The target is an esterase from Bacillota.

Target sequence: MRGNSMNALQPRPRIAWALGGGGARGFAHLGVLKVLKEARIPIDALAGTSMGAVMAVLFAAGTDLKYLTALATTIAWENFVDLRFPRYGLVEGKRITPLIRLLTKRKKLEELAVPVRVIATDLLTGDEVIFDHGPLDEAVRASISIPGIFTPVPSGQRLLVDGGLVAGVPVNAAAEMGMELVFAVNVGGELDTEPPRSVFDILYRSSEIMMRQLDGIQMEQAAFVLTPEVGHVGTVQFNRAEECIEKGEAAAREALPEMRRIIEEYQGRRERERAVGERV

Starting binder sequence: SEEMTEEERAENQAEVDRMTEDLFADIEVAMEKFAGMPDDPESNAERMRTLQRLLRQAQRIKAQANR

Folding the sequences together gives this model.
Amino acid sequence: MRGNSMNALQPRPRIAWALGGGGARGFAHLGVLKVLKEARIPIDALAGTSMGAVMAVLFAAGTDLKYLTALATTIAWENFVDLRFPRYGLVEGKRITPLIRLLTKRKKLEELAVPVRVIATDLLTGDEVIFDHGPLDEAVRASISIPGIFTPVPSGQRLLVDGGLVAGVPVNAAAEMGMELVFAVNVGGELDTEPPRSVFDILYRSSEIMMRQLDGIQMEQAAFVLTPEVGHVGTVQFNRAEECIEKGEAAAREALPEMRRIIEEYQGRRERERAVGERV
Amino acid sequence: SEEMTEEERAENQAEVDRMTEDLFADIEVAMEKFAGMPDDPESNAERMRTLQRLLRQAQRIKAQANR
């Protein structure tokens, strides 16, 4: 393999992936990850917010993607997350945490084969909170704690909620993991075009608009953004998992030529830079 | 096909709820079992057999819910 001796240091870029939050739309991440693995697109590090964090830790723990797909499409999610009474109290997450522990063998984040960062928000300060060590199930529980759906998670002096408030697509957190490229997956929802009917609707829509602006700014920093066609799927429409997975597969498969071009352009640039430096 | 009465819907939902609670209980038992298992090929095969059994329970719940 004589070519390798001339490019001994990292012939391909290491790629960090920012997996965005989106509730049920985040099932698209399974489809994306399946295609990336099949096509041998590098996944060297992950940063995940909300459902993106769930998918990041499940992938990094080595959980079988075929099994996860089958599970996602067969669970009666409305009973699992207790969506039948969403206007009474908040969900405590008692049913989701044991499942995450089971599928990840109750590992800590630092024990995962692929480095993972999980994003939450400190409700008391507005600060981004990045988990990269400790019990992964606790980090995920904090990250999926959507205000108005799941109860906030006390953590020392912090009160943690879903990371979507500060980094719905955590490109900045991924960029800090020391990889050469950052790719992102955006599973954000479309804004509802129907007029709001209450003060609650207005405030909810307002928060969505602000979060979309923040996500847009971060995504401009990614080398590439995959956007599965799931924007029409509601945040809590978990029964549409199969559709979301299929849309994730389709988006990733369509984007393979572009992702490969970006990787090859990086390799060519680095090879030329090394060749010039070695001529001295 | 025939529409279910309100009472039949309630009875079907109660059965789905019971089956779902059984699944949760089985997940908890499996989690405790896996915590004591080493990370080797034989133990990982047992984990997979257990996970497949849980998947079949989830499939039965979905079938019940779709009645």

All structures and outcomes described here are model predictions, not experimental results.

## Variant 1: F24->D

The F24->D variant is predicted to be a far weaker binder than the parent sequence, here the starting design. On the binder's first helix, F24 rests against target F80 and R95, whereas the aspartate version cannot be reliably placed on the target. Even with an arginine nearby, burying a short, charged side chain beside F80 is probably costly.

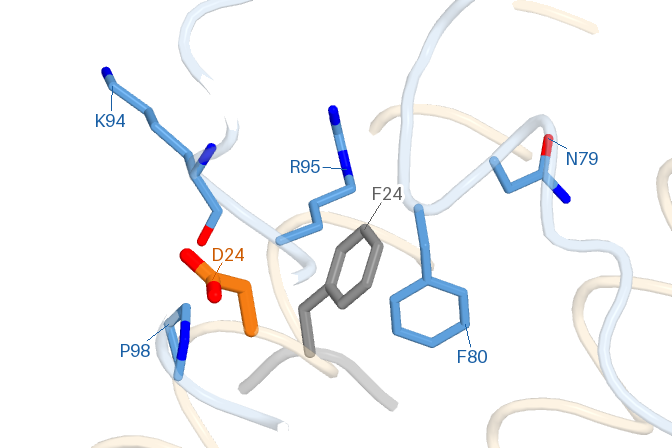
F24->D, with the old side chain in gray, the new one in orange, and target residues including F80 and R95 in blue. Dashes in these pictures mark polar contacts in a single prediction; the text follows the consensus of the predictions, so the two can differ.

## Variant 2: A30->P

If you make A30->P, predicted binding goes down. Binder A30 only grazes target L102, so there is little contact to lose, yet no dependable complex emerges. The likely cause is in the backbone: proline lacks the amide hydrogen needed for helical hydrogen bonding and may distort the first helix.

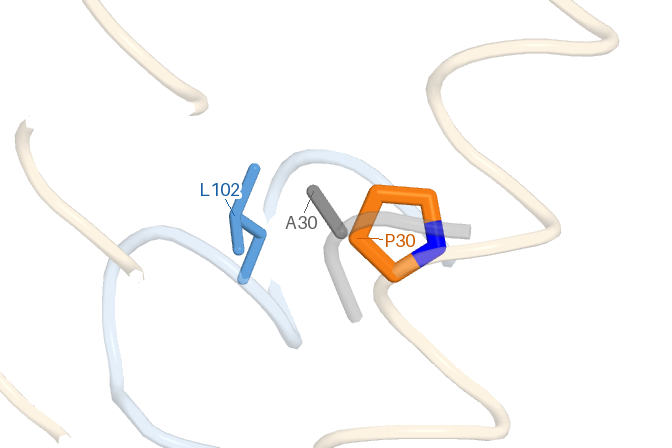
A30->P beside target L102.

## Variant 3: L51->V

The L51->V variant shows greatly reduced binding in the prediction. On the binder's second helix, L51 nestles against target Y67 and L102 and makes a backbone hydrogen bond to Y67. With valine, the binding mode becomes uncertain. Valine is also hydrophobic, but it is shorter and less suited to helices, so it may fail to span these two residues.

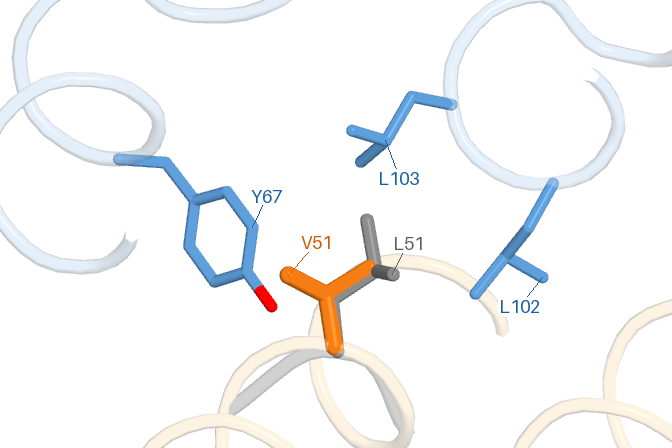
L51->V laid onto the earlier design's pose, with target Y67, L102 and L103.

## Variant 4: M31->Q

The M31->Q variant is modelled as a far stronger binder than the parent sequence. Methionine at this first-helix position lies against target P98 and R101; glutamine keeps both and adds L102. Binder I27 also gains contact with L102, while binder N44 loses its hydrogen bond to target K105.

Glutamine may suit a partly exposed site, where its methylene groups can pack while its amide stays hydrated. This variant becomes the parent sequence.

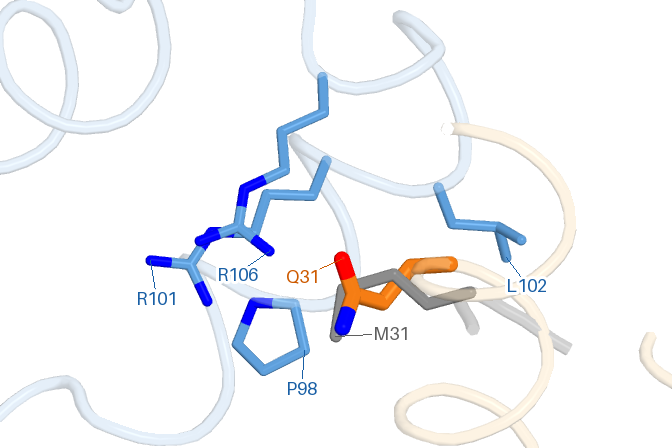
M31->Q among target P98, R101, L102 and R106.

## Variant 5: I27->L + Q59->M

If you make I27->L + Q59->M, computed binding falls sharply. On the first helix, leucine keeps isoleucine's contacts with target P98 and L99 but trades L102 for F80. On the second, methionine meets target T74 as glutamine did. Losing the L102 contact could matter, as could losing a polar group at binder position 59, but the two edits cannot be judged separately.

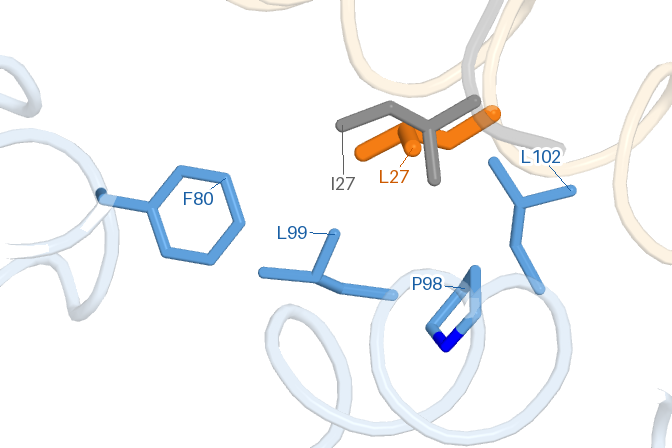
I27->L with target F80, P98, L99 and L102.

## Variant 6: K62->N

The K62->N variant shows much lower predicted binding. Near the end of the binder's second helix, K62 lies along target T74 and donates a hydrogen bond to the backbone of target T73. Asparagine yields no trustworthy placement, suggesting that this parent sequence depends on lysine's reach or charge.

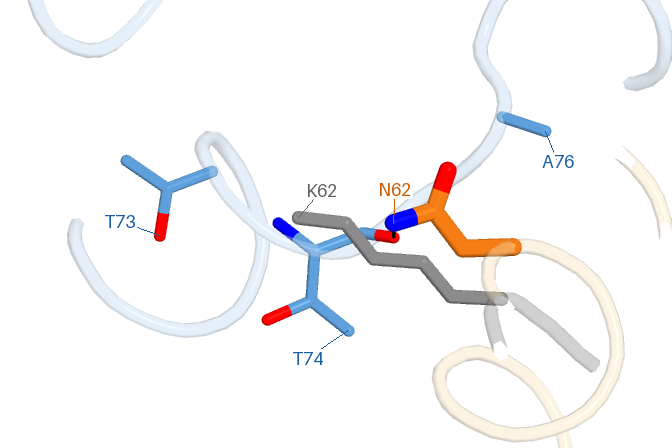
K62->N near target T73, T74 and A76.

## Variant 7: K62->Q

The K62->Q variant is expected to bind far more weakly than the parent sequence. The lysine that meets target T73 and T74 is again removed, and again the complex is uncertain. Glutamine is longer than asparagine and can donate hydrogen bonds, but a neutral amide is apparently insufficient in this background.

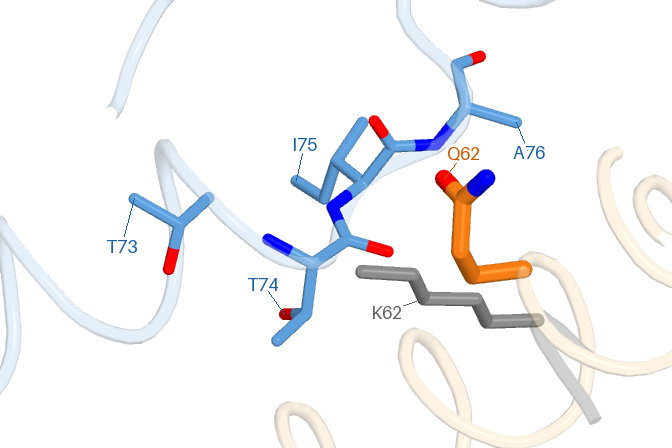
K62->Q alongside target T73, T74, I75 and A76.

## Variant 8: F24->I + A58->M

If you make F24->I + A58->M, modelled binding drops steeply. In the parent sequence, F24 contacts target F80 and R95, while A58, on the second helix, just brushes target T74 and I75. The variant has no reliable bound arrangement to inspect. Branched isoleucine may fit poorly, or methionine may crowd a narrow gap; either edit could be responsible.

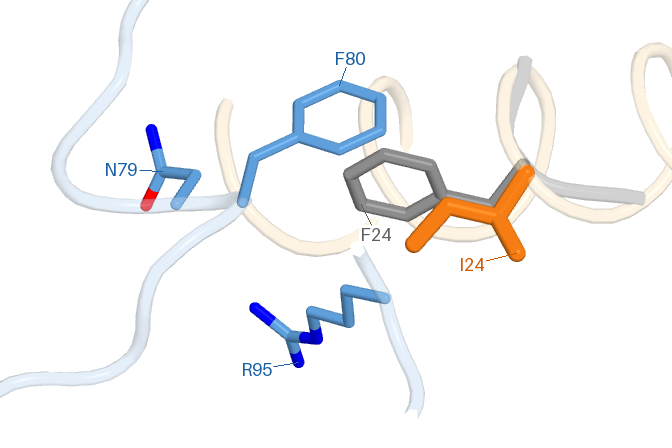
F24->I with target N79, F80 and R95.

## Variant 9: N44->R

The N44->R variant shows reduced computed binding. On the binder's second helix, N44 has only a marginal contact with target K105, and arginine finds no lasting partner at all. Adding a positive charge near that lysine is plausibly unfavorable.

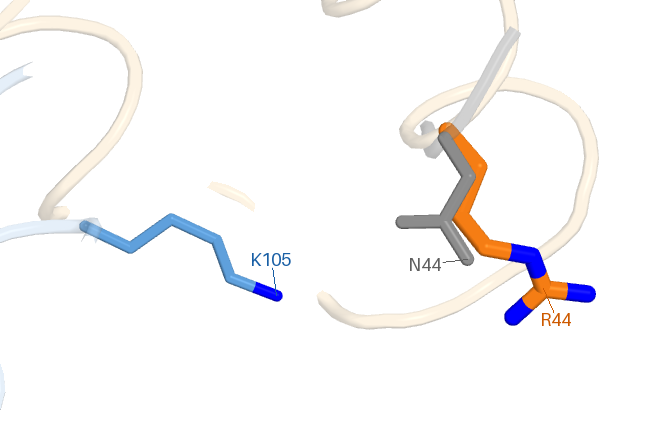
N44->R near target K105.

## Variant 10: F24->A

The F24->A variant is predicted to be a stronger binder than the parent sequence. Alanine gives up target F80 but still meets R95. Farther away, binder A30 replaces F34 against target L102, and binder R47 forms hydrogen bonds to the backbone of target L102 and L103, while its charge no longer sits close to target K105.

A small, uncharged residue may let the helices settle more favorably, so the benefit could lie well away from the edit. F24->A joins M31->Q in the parent sequence.

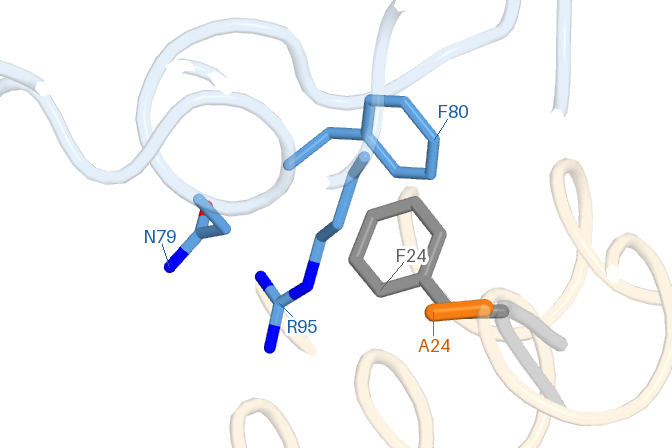
F24->A beside target N79, F80 and R95.

## Variant 11: Q31->W

If you make Q31->W, binding is expected to go down. Tryptophan keeps target R101 and L102 and reaches K105 and R106, but leaves P98. Binder F34 returns to L102, binder A35 loses R106, and binder R47 gives up its backbone hydrogen bonds and again sits near the like charge of K105. The bulky ring seems to gain its contacts at its neighbors' expense.

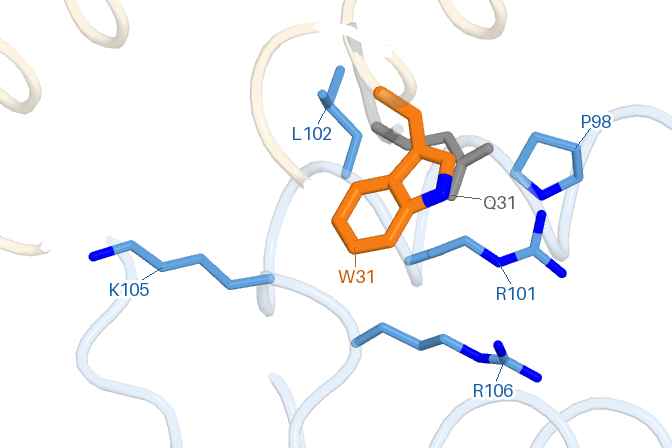
Q31->W among target P98, R101, L102, K105 and R106.

## Variant 12: L51->D + Q52->I

The L51->D + Q52->I variant shows severely reduced predicted binding. Before the edits, binder L51 sits against target Y67 and L102, and binder Q52 skims Y67; afterward, no convincing complex forms. A carboxylate in this hydrophobic patch is the likelier culprit, given the result with valine, although Q52->I is not tested alone.

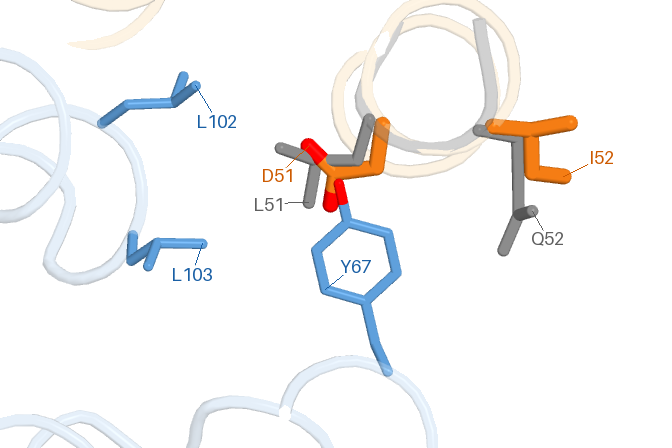
L51->D + Q52->I laid onto the earlier design's pose, with target Y67, L102 and L103.

## Variant 13: M37->S + R47->W

The M37->S + R47->W variant is computed to bind more strongly than the parent sequence. In the binder's loop, serine only grazes target K105, as methionine did. On the second helix, tryptophan keeps arginine's contact with K105 and its hydrogen bond to the target L102 backbone, but exchanges the hydrogen bond to target L103 for packing. Binder P38 gains a backbone hydrogen bond to K105, and binder L51 and Q52 now press against target L103 and Y67, respectively.

An uncharged ring that still donates a hydrogen bond plausibly suits this mix of leucines and lysine, though neither edit is isolated. Both are carried into the parent sequence.

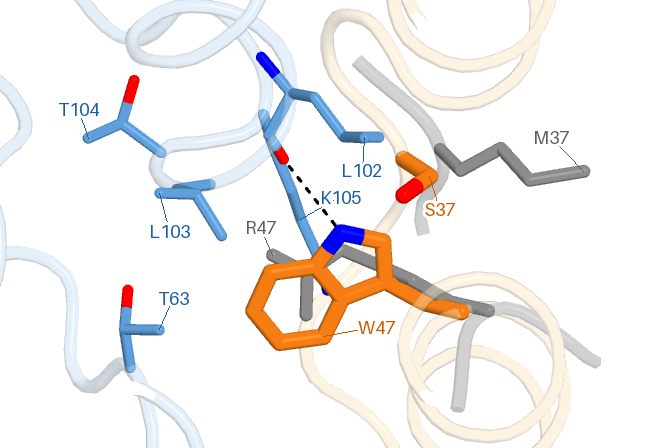
M37->S + R47->W with target T63, L102, L103, T104 and K105.

## Variant 14: Q13->A + K62->N

If you make Q13->A + K62->N, predicted binding stays about level. On the first helix, alanine loses glutamine's faint contacts with target N79 and R84. Binder N62 replaces lysine's interactions with a hydrogen bond to the target T74 backbone.

The same K62->N edit is very damaging in variant 6. The edits adopted since may make lysine dispensable, or Q13->A may compensate. The parent sequence is retained.

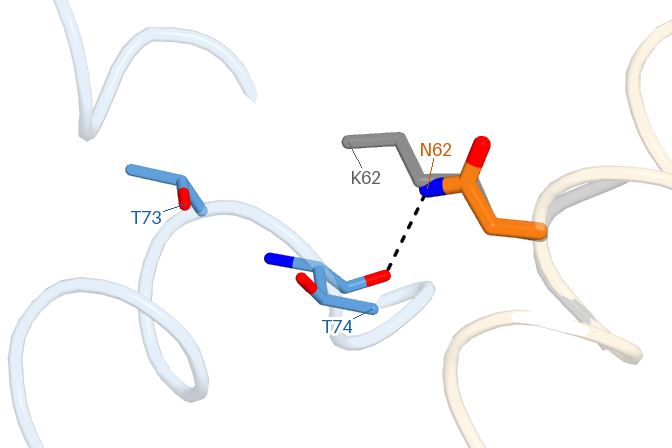
K62->N beside target T73 and T74.

## Variant 15: Q13->S + T20->Q

The Q13->S + T20->Q variant shows essentially unchanged modelled binding. Serine drops the glancing contacts with target N79 and R84. Farther along the first helix, glutamine keeps threonine's contact with N79 but loses target F80. This edge of the interface appears tolerant of polar replacements, and neither edit is kept.

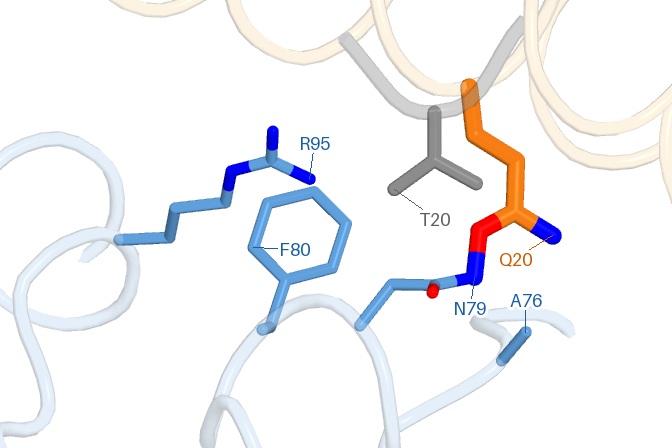
T20->Q with target A76, N79, F80 and R95.

## Variant 16: E32->Y

The E32->Y variant is predicted to bind about as well as the parent sequence. Late in the binder's first helix, E32 has no consistent target partner, and tyrosine only just reaches target R106. The position is probably too exposed for a ring to add much, and glutamate stays.

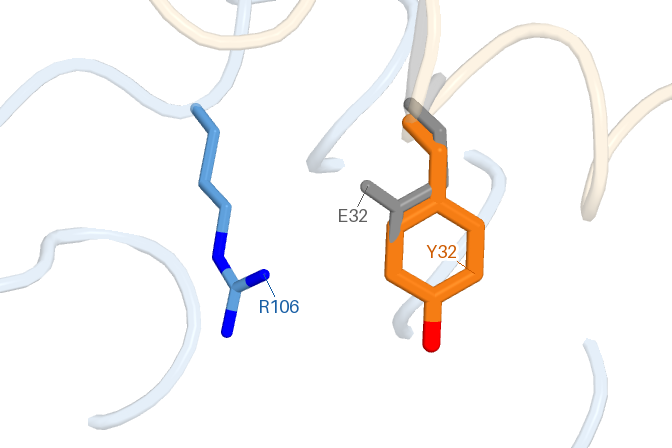
E32->Y near target R106.

## Variant 17: I27->V + A58->K

If you make I27->V + A58->K, computed binding goes down by a large margin. Binder I27 fits against target F80, P98 and L99, whereas valine holds none of them. Lysine presses on target T74, which alanine only brushed. The binder shifts, losing its D17 salt bridge to target R84 and the contacts of its T20 and A24 with target F80 and R95. Too little bulk at 27, too much at 58, or both could explain this.

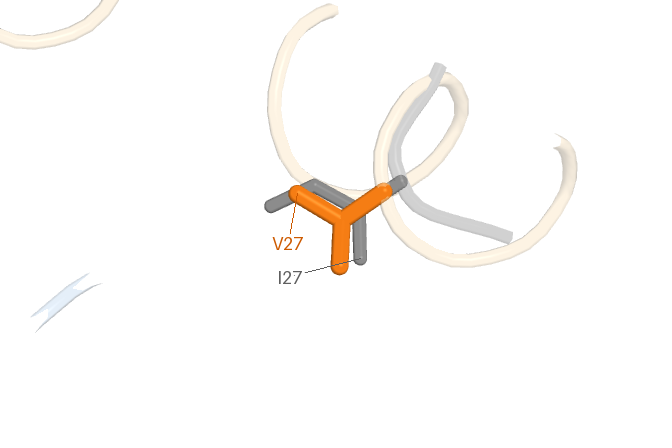
I27->V, with the old binder laid onto the new pose and no target residue close enough to be drawn.

## What the predictions favor

The best design overall is variant 13, which carries F24->A + M31->Q + M37->S + R47->W and is predicted to bind far better than the start.

Final binder sequence: SEEMTEEERAENQAEVDRMTEDLAADIEVAQEKFAGSPDDPESNAEWMRTLQRLLRQAQRIKAQANR

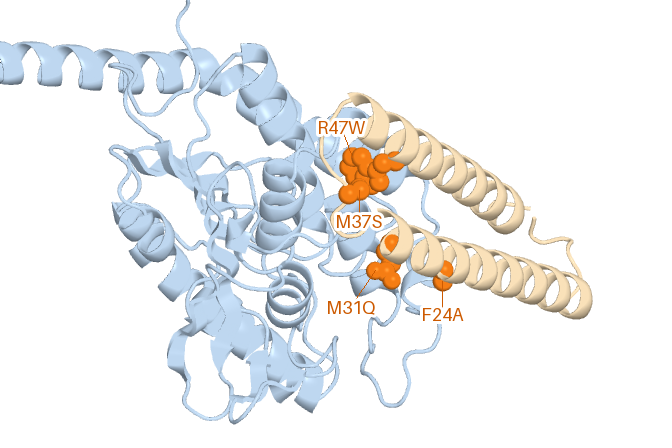
The whole final complex, with the target in pale blue, the binder in pale orange, and side chains that differ from the start as orange spheres.

The predictions favor a hydrophobic center, with binder I27 against target F80, P98 and L99, and binder L51 against target Y67, L102 and L103. Binder L55, never edited, extends this packing to target A70, L71 and T74. Around that center, they favor a small alanine at 24, glutamine over methionine or tryptophan at 31, and tryptophan at 47 together with serine at 37.

Polar contacts line the modelled rim. Binder D17 pairs with target R84 and binder D39 with target K105 and K107, although neither aspartate is tested. Binder N44 and the loop backbone also hydrogen-bond to K105. Lysine is the safer choice at binder position 62, where it reaches the target T73 backbone, since asparagine is tolerated in only one context. Binder positions 13, 20 and 32 appear more permissive.

The predictions argue against aspartate at 24, proline at 30, a large ring at 31, arginine at 44, and a shorter or charged side chain at 51. Replacing I27 or enlarging A58 also looks risky, though that evidence comes only from paired edits.